Researcher: The target is a DUF982 domain-containing protein from Rhizobium: MSLRDCGQGVDVMQHSHGVWSSWVTVVFEHDNVRTLASPREALDVLQGEWPRPGGPRHRNAVNACRGALDKTTPLAIARASFLSACGEAGMACAVTAACPPHPVSITIP

The starting nanobody, numbered sequentially along its chain, is: DVQLVESGGGSVQAGGSLRLSCAASGRTDDDAIFAWFRQAPGKEREFVVAIVRADGIPSYADSVKGRFTISVDNAKDTVYLQMNSLKPEDTAVYYCAAVKNNPETGRLKFYWGLGTQVTVSS

Predicted structure:
């Protein structure tokens, strides 16, 4: 988790390695909470210990994350596909800021 | 195979609102992804928002979160982008995209509209 701490390390990773500008936090079984910063990390969990594999949204997320690694699919589409797969699997997930500014950078709608 | 037609672009003053529409023709699956991208002059095309057709869970770019809202009318195969509190920085050509799984390659295939211009003046 040190690479996901707020600070300069997160910015370097985003610049160099296909990292999402906003991360995804997922709750697995037994309250195992993971924060995923990239399609690579998402693909690892999709192809590893996924609770309900084989559904259409799971398959789409695998393909979108592979495409993001090949730079043929935009990173944001991979994130959207992953969130949809979480919903299909009944998993709690949310988009979380990688390093949210606070308090002078908060934008009010 | 899938054709996309955007409409609703135009010129507004900062703080104003516009609603873009994207009509899809051709066959789209329930697991298709609809997305909006935009491209300002001299800049790369950037992601705005995506939603999977069937489950309605949107994913927004940080720059538009809270101001833009995507919705889908599945009966009309039409995707909408409600843009509120517009800023000059939102000036761009807005592109609708449909994204489908290609089972033969294991990759997603993108279908793009021709785009609609949005101009926000201060």
């Amino acid at each position: 988790m040190s690479l996901r701490d707020c600070g300069q390390g997160v910015d370097v990773m985003q610049h160099s390695h296909g990292v999402w500008s906003s991360w995804v936090t997922v709750v697995f079984e037994h309250d195992n909470v993971r924060t995923l910063a990239s399609p690579r990390e998402a693909l690892d969990v999709l192809q590893g210990e996924w609770p309900r594999p084989g559904g259409p949204r799971h398959r789409n997320a695998v393909n979108a994350c592979r495409g993001a690694l090949d730079k043929t699919t935009p990173l944001a589409i991979a994130r959207a596909s992953f969130l949809s797969a979480c919903g299909e699997a009944g998993m709690a997930c949310a988009v979380t800021a990688a390093c949210p500014p606070h308090p002078v950078s908060i934008t009010i709608p | 195979d899938v054709q996309l037609v955007e409409s609703g672009g135009g010129s507004v003053q900062a703080g104003g609102s516009l609603r873009l529409s994207c009509a899809a023709s051709g066959r789209t699956d329930d697991d298709a992804i609809f997305a909006w991208f935009r491209q300002a002059p001299g800049k790369e095309r950037e992601f705005v928002v995506a939603i999977v057709r069937a489950d309605g869970i949107p994913s927004y770019a940080d720059s538009v979160k809270g101001r833009f809202t995507i919705s889908v009318d599945n009966a009309k195969d039409t995707v909408y982008l409600q843009m509120n509190s517009l800023k000059p920085e939102d000036t761009a050509v807005y592109y609708c995209a449909a994204v489908k799984n290609n089972p033969e390659t294991g990759r997603l295939k993108f279908y793009w509209g021709l785009g609609t211009q949005v101009t926000v003046s201060s």

Modeller: All structures and outcomes here are computed predictions, with no experimental support.

Researcher: What does I33L do in the binder's CDR1, where isoleucine rests against the target's I77?

Modeller: The mutant scores above the starting design and becomes the parent sequence. L33 meets the target's A80 instead, while the binder's F47 picks up I77. Leucine branches farther from the backbone, which may suit this hydrophobic helix face.

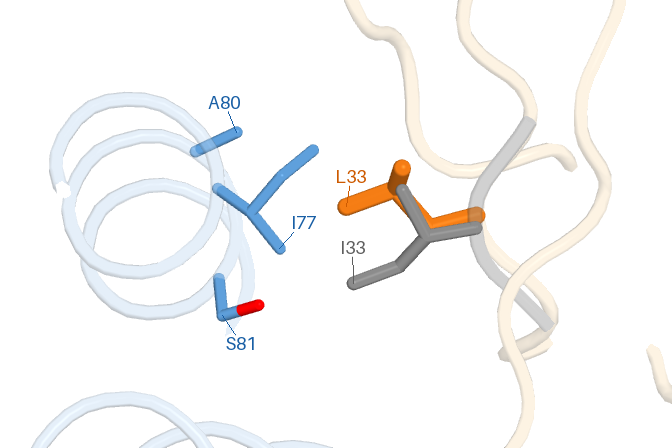
I33L beside target I77, A80 and S81, with the old side chain gray, the new one orange and target residues blue. In every panel, a dashed line is a polar contact in that particular model; only those that persist from model to model count as bonds in the text.

Researcher: And V52A, A54I and E104G together? In CDR2, V52 touches target S84 and A54 grazes target R57. E104, in CDR3, has no lasting contact.

Modeller: The modelled interaction gets much stronger, and all three swaps carry forward. A52 still touches S84, I54 makes a backbone hydrogen bond to R57, and G104 stays clear. The binder's D31 also reaches R57, though its D55 loses a hydrogen bond to target S84. CDR2 may sit more snugly, but no single swap can take the credit.

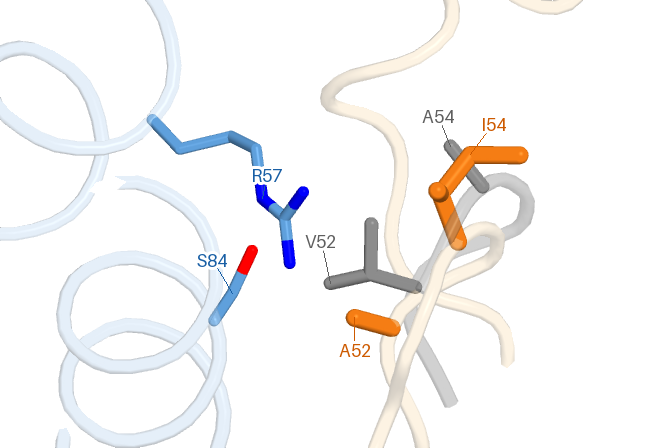
V52A and A54I with target R57 and S84.

Researcher: What about K109T, at a CDR3 lysine with no stable hold on the target?

Modeller: It scores below the parent sequence and is dropped. Threonine makes no stable contact either, and the binder's S59 gains a hydrogen bond to target R79, so the contacts don't explain the decline.

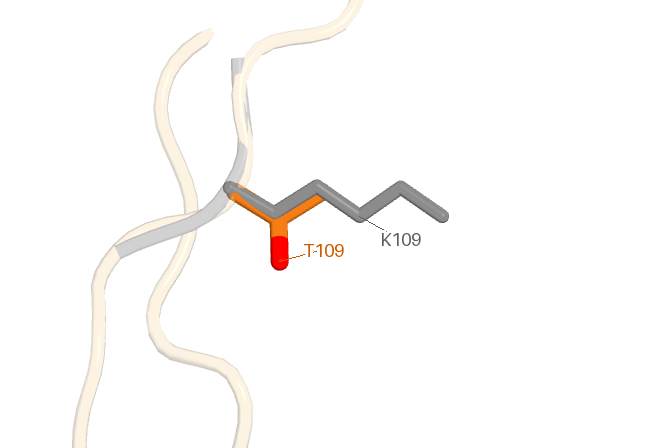
The K109T swap, with no target residue near enough to draw.

Researcher: Its neighbour F110 lies against the target's P74 and I77. How does F110L fare?

Modeller: The calculation strongly disfavors it, so phenylalanine stays. Leucine keeps P74 but loses I77, and the binder's D31 lets go of target R57. In this sequence, the smaller side chain may cover the hydrophobic patch less well.

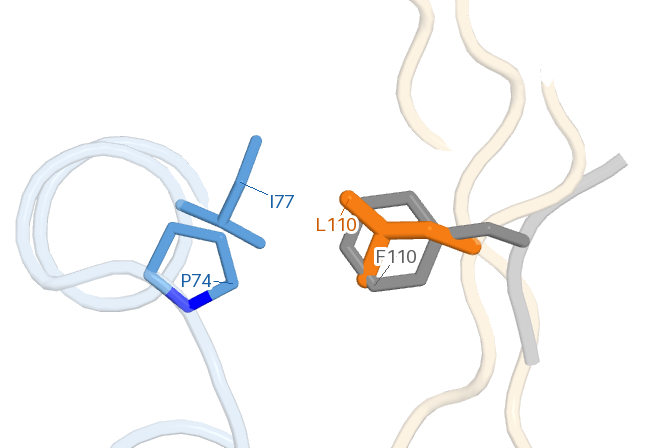
F110L with target P74 and I77.

Researcher: What happens with P58A in CDR2, where proline only brushes the target's V95?

Modeller: That swap is predicted to be helpful and joins the parent sequence. Alanine has no persistent contact, but the binder's D55 gains a salt bridge to target R57, D62 a hydrogen bond to target S21, and R107 a contact with target R66. Contacts with target S84 and C93 are lost. Removing proline's backbone constraint may let the loop settle differently.

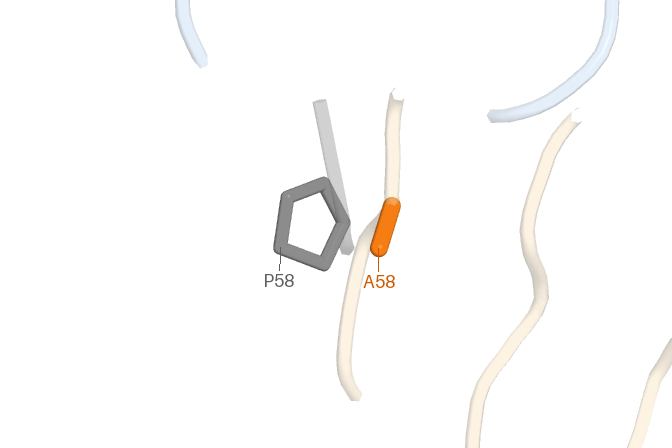
The P58A swap, with no target residue within drawing range.

Researcher: With A58 in place, F110 still touches target P74 and I77. What does F110L do here?

Modeller: The modelled interaction gets much weaker, and the swap is discarded. Leucine holds neither residue steadily. The binder's D31 and Y60 also lose backbone hydrogen bonds to target N60 and R79, suggesting a shift across the interface.

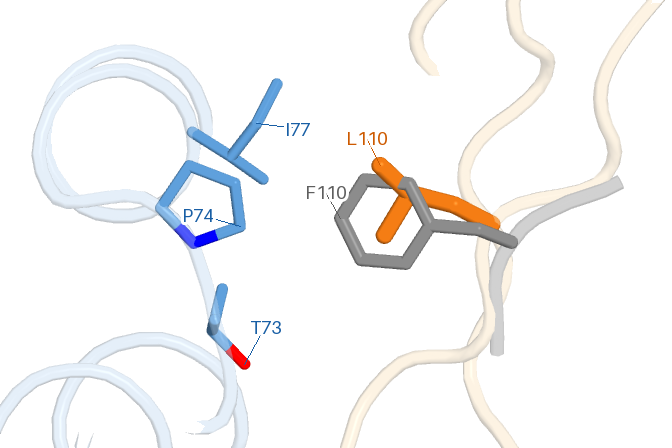
F110L beside target T73, P74 and I77.

Researcher: And K109T on this parent sequence, where the lysine still lacks a regular partner?

Modeller: It scores far below, so lysine remains. Threonine finds no partner, and the adjacent L108 loses target N60. Position 109 may help shape CDR3, though that is only an inference.

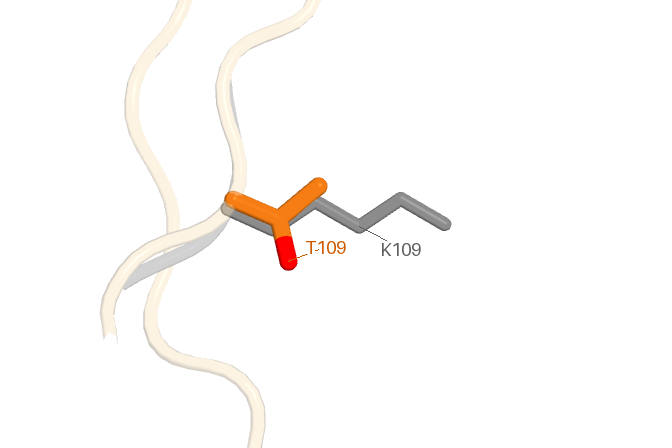
K109T, with no target residue close enough to show.

Researcher: The binder's I54 leans on target R57. What comes of I54W?

Modeller: The prediction is about level, and the parent sequence keeps isoleucine. Tryptophan touches the target's R57, G87 and E88 and hydrogen-bonds to its S84. However, the D55 salt bridge disappears, along with the binder's contacts to target L83 and R79. The gains and losses plausibly cancel.

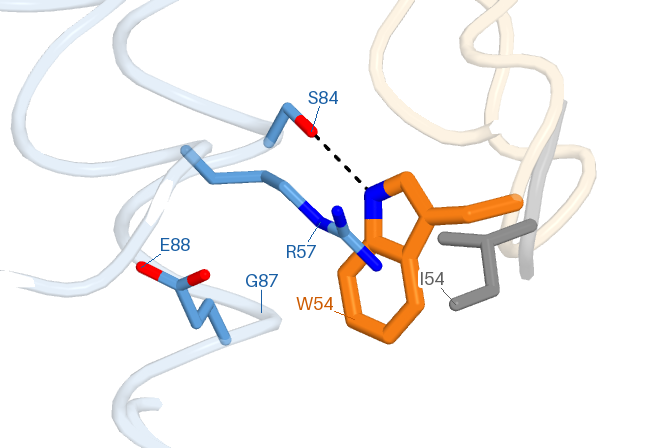
I54W among target R57, S84, G87 and E88.

Researcher: How about A32M, at a CDR1 alanine that doesn't consistently reach the target?

Modeller: The calculation favors it, and M32 enters the parent sequence. Methionine doesn't consistently reach the target either, and the binder's L33 loses target S81. The contacts leave this gain unexplained.

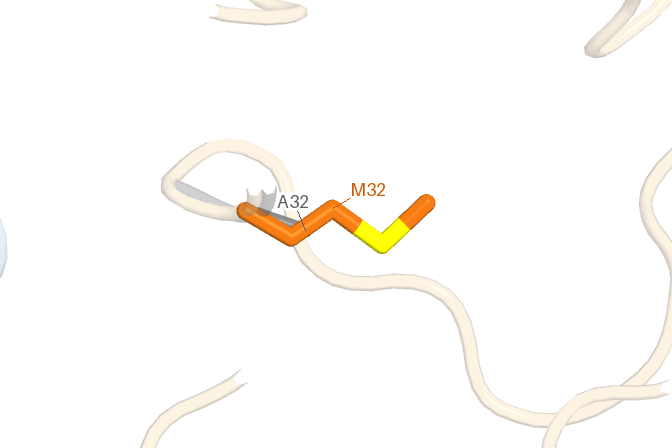
The A32M swap, with no target residue near enough to appear.

Researcher: Back at I54, still against target R57, what does I54Y give?

Modeller: A weaker modelled interaction, so I54 stays. Tyrosine still touches R57, but the salt bridge to that arginine passes from the binder's D55 to D31, which loses a hydrogen bond to target N60. The binder's I57 leaves target L83 too. Both aromatics seem to unsettle their CDR2 neighbours, and tyrosine lacks tryptophan's compensating reach.

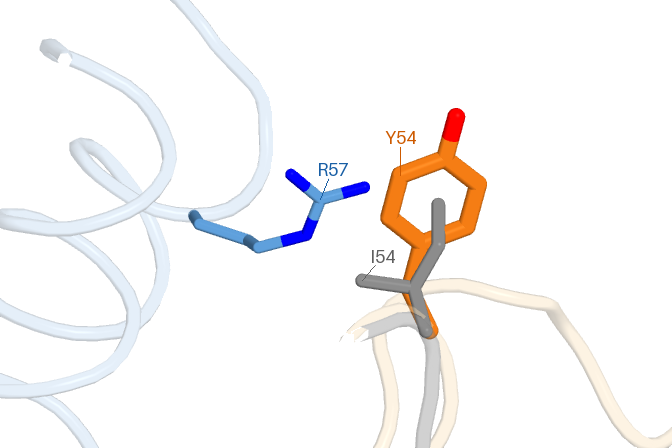
I54Y with target R57.

Researcher: V99 in CDR3 touches the target's I77. What is the effect of V99I?

Modeller: It is predicted to be harmless but brings no advantage, so valine is retained. Isoleucine makes the same contact, suggesting that either branched hydrophobic side chain fits.

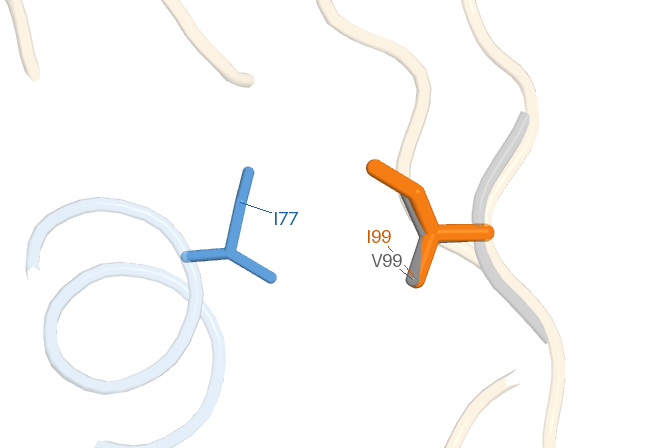
V99I with target I77.

Researcher: What about L33I, I54V and R107E combined? L33 touches target A80 and I54 target R57. R107, in CDR3, lies along target R66 and G67 and forms a salt bridge with target D70.

Modeller: This mutant scores far below the parent sequence and is set aside. It has no reliable predicted placement, so its contacts can't be read. Glutamate could repel D70, but the other swaps may also contribute.

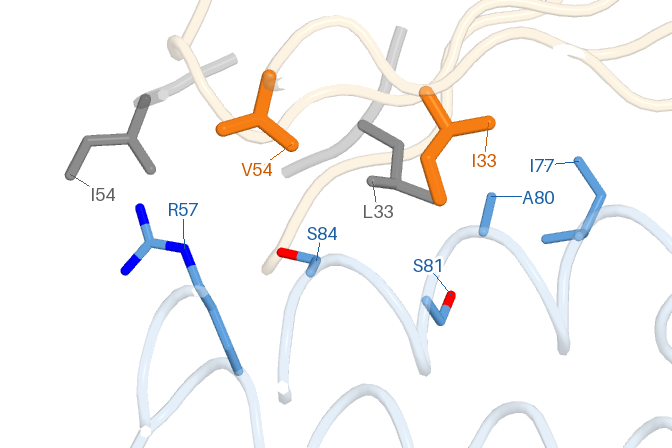
L33I and I54V with target R57, I77, A80, S81 and S84.

Researcher: And G106A, where the CDR3 glycine just skims the target's N63?

Modeller: The modelled interaction is essentially unchanged, and glycine stays. Alanine lightly brushes target N63 and R66, so there appears to be room for a methyl group but little for it to grip.

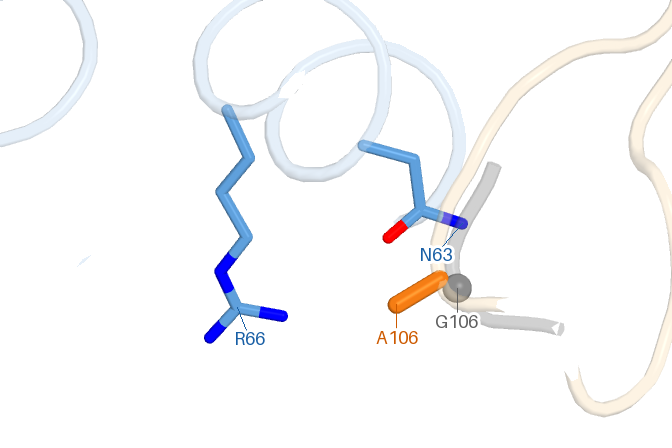
G106A beside target N63 and R66.

Researcher: Suppose L33I and I54V come with R107K. The old residues again touch the target's A80, R57, and R66, G67 and D70, respectively.

Modeller: That combination is predicted to be very harmful and isn't kept. Again, the binder has no dependable position on the target. Lysine preserves the positive charge, so charge reversal alone can't account for both mutants. The shared swaps could be responsible, or arginine's broad, hydrogen-bonding tip may matter.

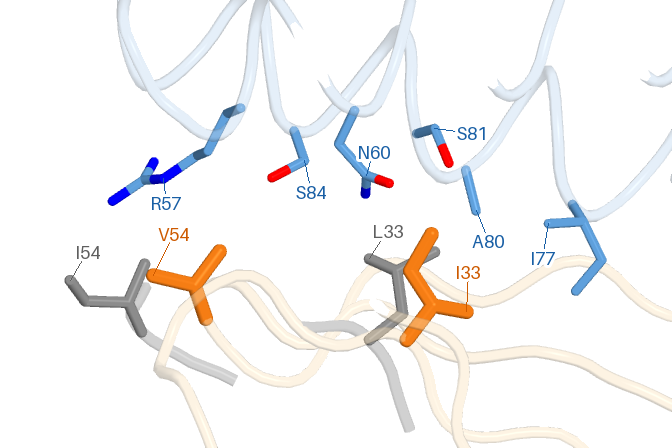
L33I and I54V with target R57, N60, I77, A80, S81 and S84.

Researcher: How do L33Y, D55T and S59V do together? L33 meets target A80, D55 pairs with target R57, and S59 in CDR2 sits loosely by target R79, A80, L83 and V95.

Modeller: They are strongly disfavored, and the parent sequence stands. No trustworthy binding arrangement emerges. Tyrosine might crowd the helix, and threonine cannot form a salt bridge, but the effects can't be separated.

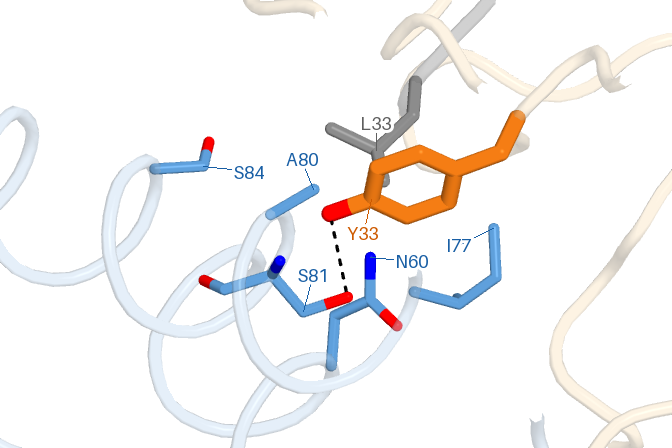
L33Y with target N60, I77, A80, S81 and S84.

Researcher: With M32 present, what does F110L do? The phenylalanine still covers target P74 and I77.

Modeller: This time it scores about the same as the parent sequence, which keeps F110. Leucine holds only P74, and the binder loses contacts to target I77, R79 and S21. Meanwhile, its D31 gains a salt bridge to target R59, N101 touches that same arginine, and L108 reaches target N63. These may compensate, so the cost of losing the ring seems to depend on the surrounding sequence.

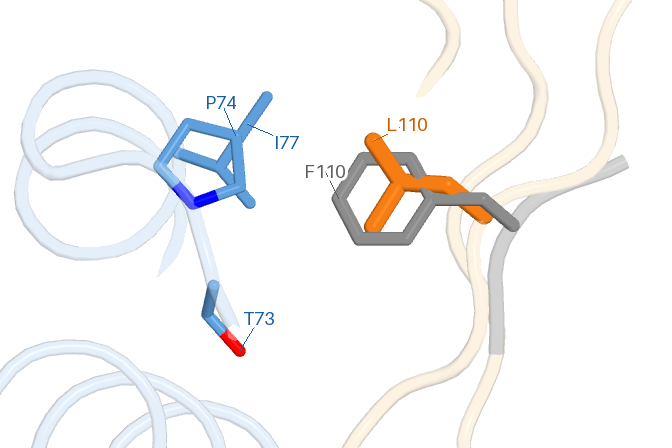
F110L next to target T73, P74 and I77.

Researcher: Which design comes out best overall?

Modeller: The one carrying A32M, I33L, V52A, A54I, P58A and E104G. It scores far above the start, with a confidently predicted interface: DVQLVESGGGSVQAGGSLRLSCAASGRTDDDMLFAWFRQAPGKEREFVVAIARIDGIASYADSVKGRFTISVDNAKDTVYLQMNSLKPEDTAVYYCAAVKNNPGTGRLKFYWGLGTQVTVSS

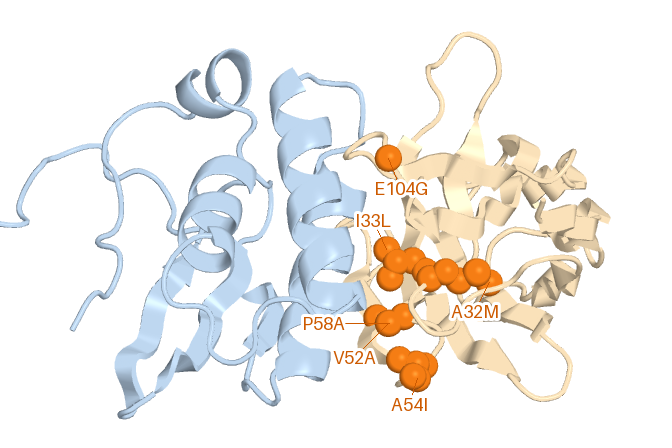
The final complex, with the target pale blue, the binder pale orange and side chains that differ from the start as orange spheres.

Researcher: What does this target want from a binder?

Modeller: The predictions favor hydrophobic cover for the target's P74, A76, I77, A80 and L83. The binder supplies it with framework F37 and F47, leucine at 33, I57, valine or isoleucine at 99, and F110, where phenylalanine is the safer choice.

Around that patch, the favored design matches charges and hydrogen bonds. Its D55 pairs with target R57, with I54 alongside, and its R107 pairs with target D70. D31 and N101 hydrogen-bond to target N60 and N63, while L108 rests on target N60 and A64. In the framework, the Y60 backbone holds target R79, and D62 holds target S21 and S22. Many of these positions were never varied alone, so their roles are inferred from the structure.

The calculation also prefers methionine at 32, alanine at 58 and lysine at 109, although none steadily touches the target. It argues against threonine at 109, tyrosine at 54, and the combined swaps that alter L33 and CDR2 together, each of which also removes a salt-bridging residue.